The starting design was a 94-residue helical minibinder against the molybdopterin synthase sulfur carrier subunit from Halieaceae. All structures here were computed, and every verdict on binding came from a predicted interface rather than a measurement.

Target sequence: MIKVLFFGQVRELLGCDEKRIPFDSASADLDGLQAVLCADGGDAWREVLQQENMIRAVNQEVASGNPPLTDGDEVAFFPPVTGG

Starting design: SNENEKLSEGVIALANRLLRYGREQGDTDLGFDLAEIAVSLGLYAEEKGAEVDENLDLIPDEVIEEFLENLDKVEGVSDKAKEVAREALEKRLQ

Here is the predicted structure of the unmutated complex.
Amino acid sequence: MIKVLFFGQVRELLGCDEKRIPFDSASADLDGLQAVLCADGGDAWREVLQQENMIRAVNQEVASGNPPLTDGDEVAFFPPVTGG
Amino acid sequence: SNENEKLSEGVIALANRLLRYGREQGDTDLGFDLAEIAVSLGLYAEEKGAEVDENLDLIPDEVIEEFLENLDKVEGVSDKAKEVAREALEKRLQ
Repeated sequence: MIKVLFFGQVRELLGCDEKRIPFDSASADLDGLQAVLCADGGDAWREVLQQENMIRAVNQEVASGNPPLTDGDEVAFFPPVTGG
Repeated sequence: SNENEKLSEGVIALANRLLRYGREQGDTDLGFDLAEIAVSLGLYAEEKGAEVDENLDLIPDEVIEEFLENLDKVEGVSDKAKEVAREALEKRLQ
């Protein structure tokens, strides 16, 4: 399982602070995990998670690019506060 | 898509410093809240033409002062995180 946390505006707009996603071939990297979240949540989740400047962290470190994930990883999504 | 975040290395370093601070305090939620505030400050500073480092040494005082004027309006982060951020930024201005 991968533990996914949502902070800031992301948490507010999704109405979700935490979600658990099975670790498998679809969620084996950060982009894949994000695609699983969007597929599960539909258009509402895609609009939120695909915002410009979305910050992604793996195990409490900001991620650059598309790192691989490991079973038991913690992933967080949060936007910058001044998006306007 | 948002697969490649476009944050500068300085903003990333600042955010990671705040996440580490949260771990050291035993308060991960505080760490994420502070990192969110810090990224917002960093992006604002870069829009104004400043460079950002993990110690906030390169951001002009007037940019920090302007950010502080709007800190209370920030949503999605705890009041504790705003208080910690305010104290750190005010100390930086001294």

Binder helix 1 lay along target Gln60, Glu61 and Val62, with Ile12 and Leu19 providing packing while Asn16 and Arg23 hydrogen-bonded to the target backbone. Helix 2 covered a largely hydrophobic surface: its Phe32 sat among target Phe7, Gln60, Ala76 and Phe78, Val39 met target Ile55, and Ser40 hydrogen-bonded to the backbone of target Val81. From the binder's loops, Leu7 reached Ile55 and Val74 reached Val81.

## Variant 1: D29R

D29R, in helix 2, was predicted to boost binding and became the running best. The aspartate had only grazed target Phe7, whereas the longer arginine packed against it, and binder Phe32 gained target Ala57. The added packing apparently outweighed having a positive charge near target Arg11.

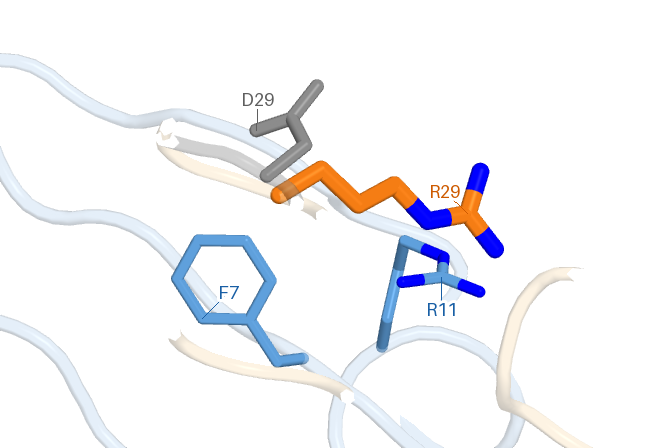
D29R beside target Phe7 and Arg11, with the old side chain gray, the new one orange and target residues blue. Here and below, any dashes link polar atoms that lie close in one sampled model; the description keeps to bonds found in a majority of the models.

## Variant 2: I12M and A35Y

With I12M in helix 1 and A35Y in helix 2, the design was predicted to bind far more weakly. Ile12 had rested on target Val62, and Ala35 on target Phe78. Crowding was plausible, but the variant could not be placed reliably enough to tell.

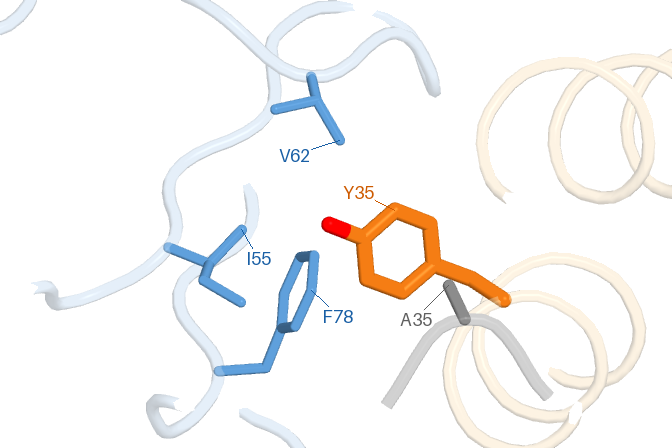
A35Y with target Ile55, Val62 and Phe78.

## Variant 3: L19Y and L43M

Pairing L19Y in helix 1 with L43M in helix 2 was predicted to diminish binding greatly. Leu19 had lain against target Gln60 and Glu61, and Leu43 against target Pro80. The new complex was too uncertain to explain the loss.

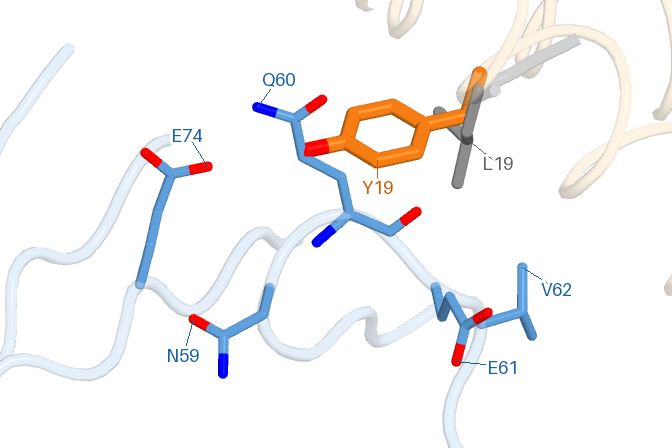
L19Y, laid onto the earlier design's pose, near target Gln60, Glu61 and Val62.

## Variant 4: E5L and E36M

E5L and E36M together were predicted to boost binding greatly, and both were carried forward. In the N-terminal loop, Glu5 had made no lasting contact, while leucine reached target Asn53, Ile55 and Pro80. In helix 2, Met36 kept the glutamate's contacts with target Phe78 and Pro79 but traded Pro80 and Val81 for Phe7 and Gly8. Binder Phe32 lost target Ala57. Nonpolar side chains probably suited this greasy surface better than carboxylates, though neither swap was tested alone.

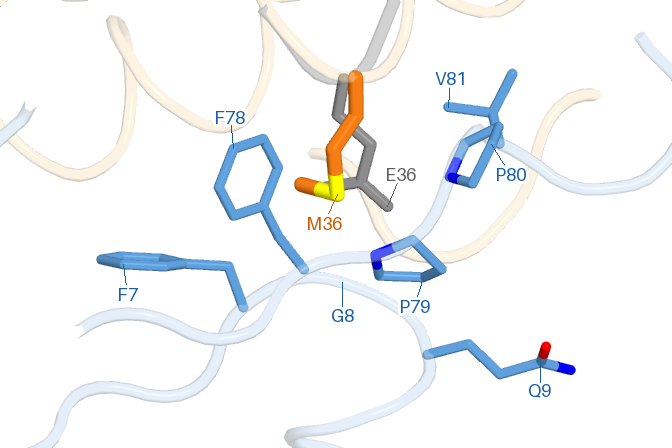
E36M among target Phe7, Gly8, Phe78, Pro79, Pro80 and Val81.

## Variant 5: L19F and F32Q

The variant carrying L19F and F32Q was predicted to bind much more weakly than the running best. Phe19 added target Ala57, Glu61 and Phe78 to the leucine's contact with Gln60, but Gln32 kept only target Phe7. Binder Asn16, Met36 and Val39 also lost some packing. New hydrogen bonds elsewhere did not compensate, perhaps because polar glutamine was a poor match for the hydrophobic patch.

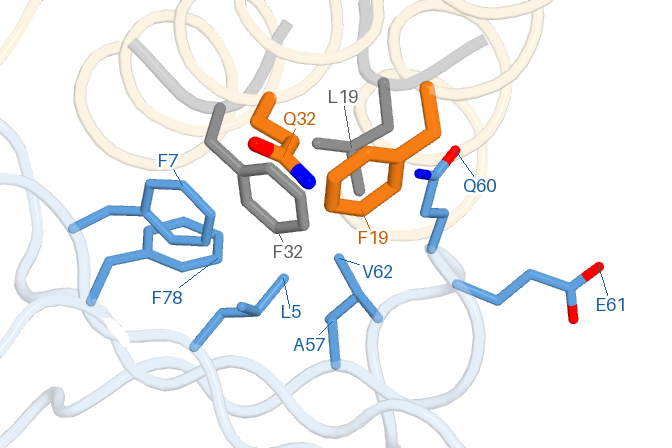
F32Q and L19F with target Phe7, Ala57, Gln60, Glu61 and Phe78.

## Variant 6: F32M

On its own, F32M was predicted to diminish binding sharply. Methionine still touched target Phe7, Ala76 and Phe78 but lost Gln60, while binder Leu19 picked up target Glu61. Hydrophobicity alone seemed insufficient here, and a flat, rigid ring probably fitted the neighbouring aromatics better.

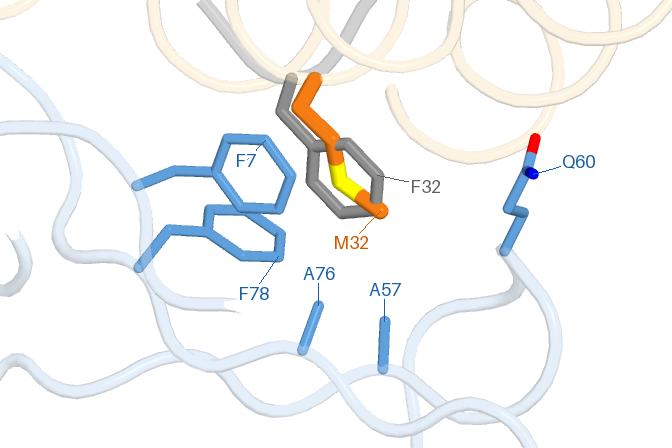
F32M among target Phe7, Ala57, Gln60, Ala76 and Phe78.

## Variant 7: L43Y and F67L

After L43Y and F67L, the binder was predicted to bind more weakly. Position 43 only brushed target Pro80 as either residue, and position 67, in helix 3, had no stable target contact before or after. The contacts did not explain the decline.

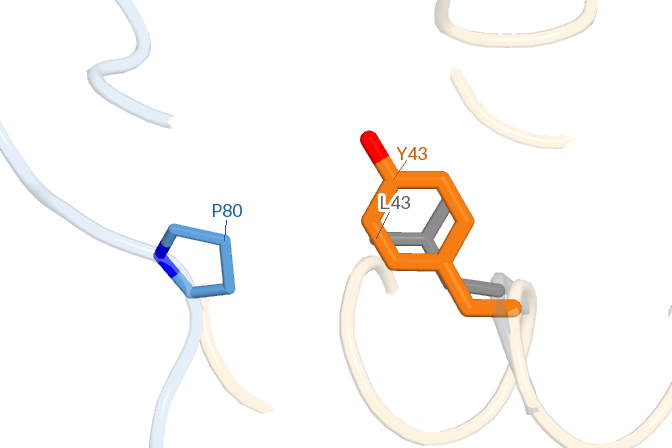
L43Y beside target Pro80.

## Variant 8: R29E and F32A

Combining R29E with F32A was predicted to diminish binding by a wide margin. Glu29 formed a salt bridge with target Arg11 but gave up the arginine's packing on Phe7. Ala32 retained target Phe7 while losing Gln60, Ala76 and Phe78. The lost packing probably cost more than the charge pair returned.

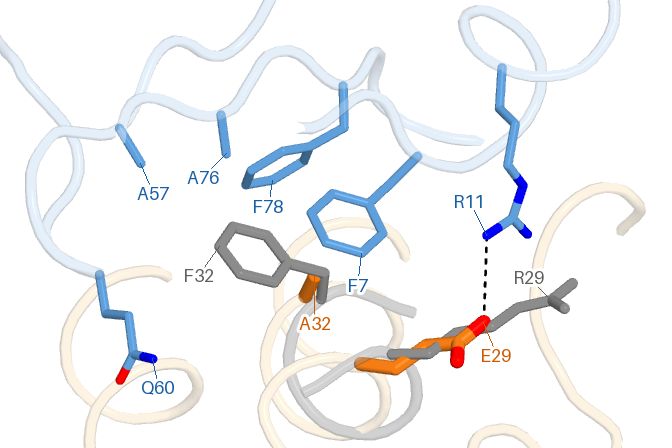
F32A and R29E with target Phe7, Arg11, Gln60, Ala76 and Phe78.

## Variant 9: E3S and V39I

E3S with V39I was predicted to leave binding about the same, and neither was kept. Loop position 3 went from skimming target Arg56 to skimming Glu52. In helix 2, isoleucine met target Ile55 and Pro80 just as valine had, suggesting room for an extra methyl group but little use for it.

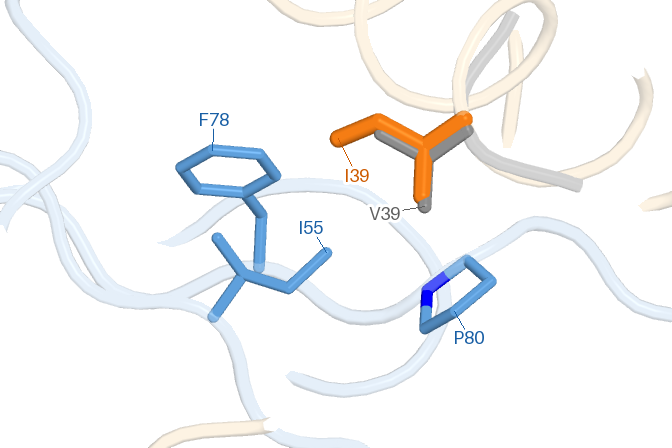
V39I with target Ile55, Phe78 and Pro80.

## Variant 10: V74F

The V74F variant was predicted to bind about as tightly as the running best, which stayed in place. This loop residue extended its reach from target Val81 to Thr82 and Gly83 as well. Extra contact with the target's C-terminal tail apparently added little.

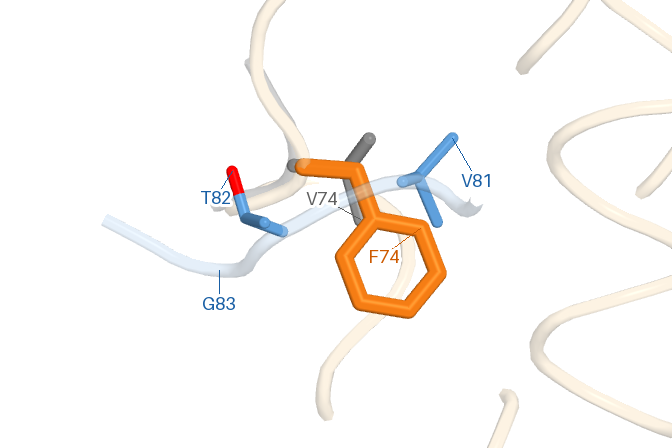
V74F along target Val81, Thr82 and Gly83.

## Variant 11: F32M and M36Y

The helix 2 swaps F32M and M36Y were predicted to diminish binding severely. Both original residues had packed against target Phe7 and Phe78, and no trustworthy arrangement emerged for their replacements. Since F32M had been costly alone, the tyrosine's effect remained unknown.

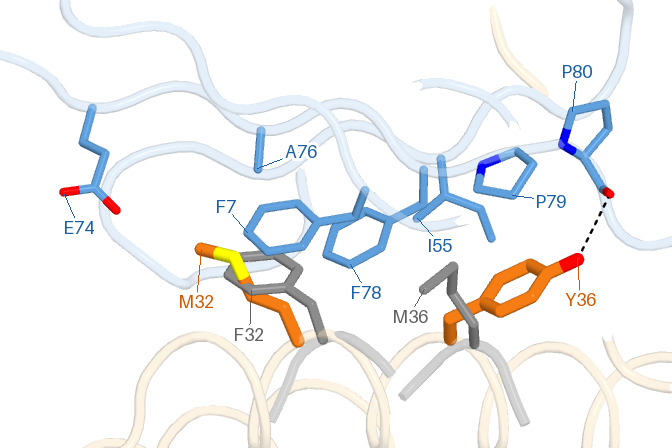
M36Y and F32M near target Phe7, Ala76, Phe78 and Pro79.

## Variant 12: I12V and N16H

With I12V and N16H in helix 1, the design was predicted to bind more weakly. The shorter valine nearly lost touch with target Val62. His16 preserved the hydrogen bond to that residue's backbone and also met target Glu61, while binder Arg23 shifted its hydrogen bond from the backbone of target Gln60 to the side chain. Looser packing on Val62 may have contributed, but the swaps were not separated.

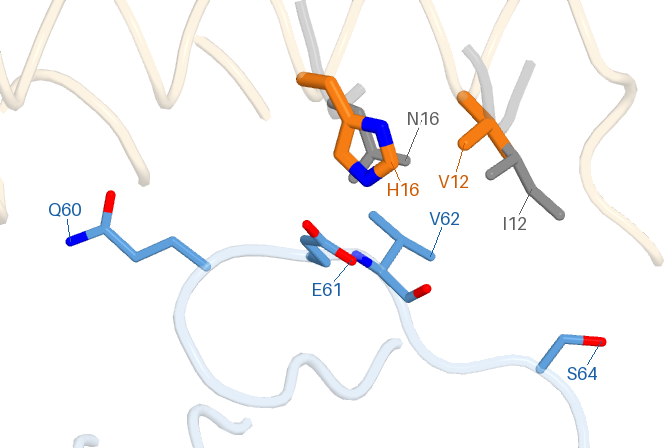
N16H and I12V with target Gln60, Glu61, Val62 and Ser64.

## Variant 13: R23K

R23K, in helix 1, was predicted to make little difference to binding and was not retained. Lysine hardly reached target Gln60, losing the arginine's packing and backbone hydrogen bond. Binder Leu19 gained target Glu61 and Phe32 gained target Ala57, possibly offsetting the loss.

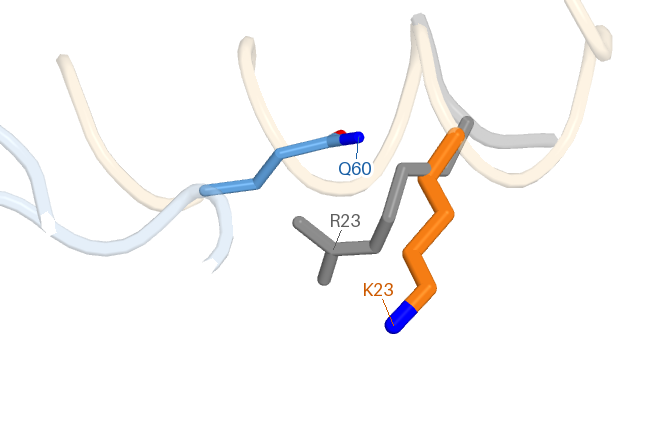
R23K beside target Gln60.

## Variant 14: L19K

The single swap L19K was predicted to diminish binding greatly. Leucine had packed against target Gln60, whereas the lysine variant had no dependable modelled placement. Together with the tyrosine and phenylalanine variants, each of which carried another swap, this suggested a preference for a medium-sized aliphatic side chain.

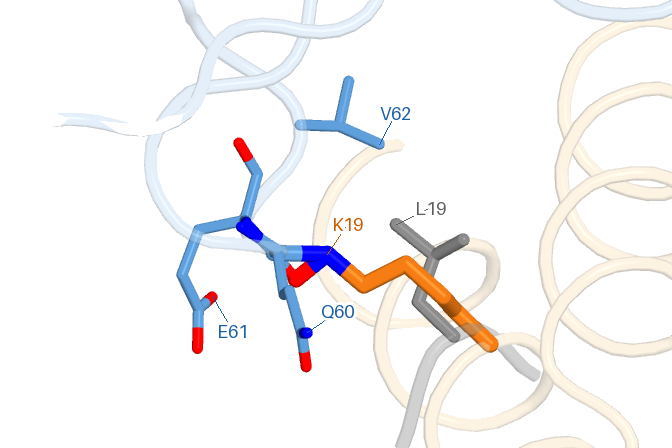
L19K with target Gln60, Glu61 and Val62.

## Variant 15: E3D and G76D

Carrying the loop swaps E3D and G76D, the design was predicted to bind more tightly and became the running best. Asp3 lost the glutamate's faint contact with target Arg56. Asp76 settled against target Gly8, Gln9 and Glu12, which glycine had only grazed, and binder Phe32 regained target Ala57. The new packing may have outweighed repulsion from Glu12, although neither swap was isolated.

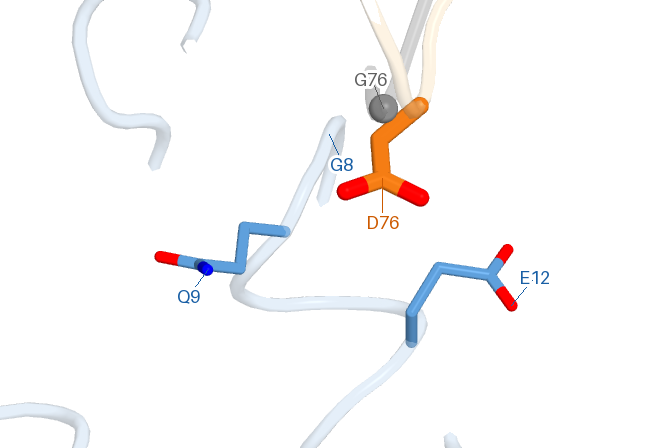
G76D beside target Gly8, Gln9 and Glu12.

## Variant 16: I12Y and A35Y

I12Y with A35Y was predicted to diminish binding steeply. Tyr35 pressed on target Val62 and Phe78, where alanine had lightly touched Phe78, but Tyr12 lost most of the isoleucine's contact with Val62. Binder Asn16 lost its hydrogen bond to the target backbone, and Leu7 left target Ile55. The bulky rings may have wedged the surfaces apart.

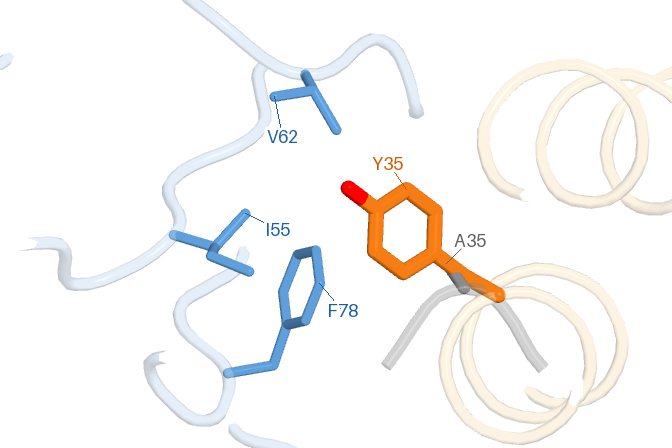
A35Y with target Ile55, Val62 and Phe78.

## The resulting design

The overall best was variant 15, which carried E3D, E5L, D29R, E36M and G76D. Its interface was modelled with confidence, and it was predicted to bind far more tightly than the start.

Final design: SNDNLKLSEGVIALANRLLRYGREQGDTRLGFDLAMIAVSLGLYAEEKGAEVDENLDLIPDEVIEEFLENLDKVEDVSDKAKEVAREALEKRLQ

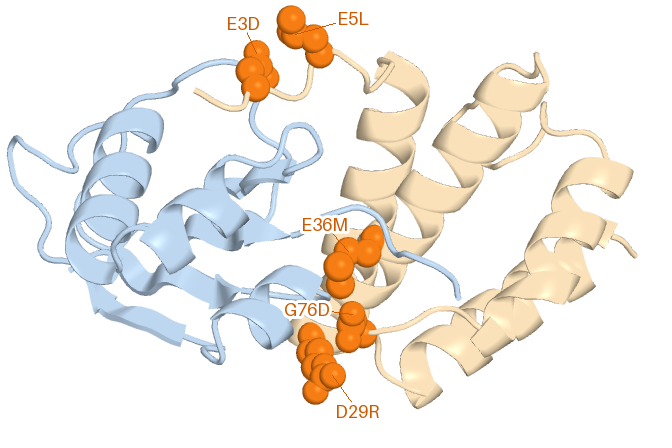
The final complex, with the target pale blue, the binder pale orange and side chains that differ from the start as orange spheres.

The predictions favored hydrophobic coverage of target Phe7, Ile55 and Phe78 by helix 2: phenylalanine at binder position 32, methionine at 36, and valine or isoleucine at 39. Met36 arrived together with Leu5, although the leucine's contacts did not persist in the final model. Along target Gln60 to Val62, they favored aliphatic Ile12 and Leu19, with Asn16 hydrogen-bonding to the backbone. At the edges, the preferred designs carried Arg29 and Asp76 despite nearby like charges, while positions 23 and 74 tolerated the swaps tried. The changes to avoid were removing the ring at 32, placing lysine at 19 and, on the evidence of paired swaps only, putting bulky aromatics at 12, 19 or 35.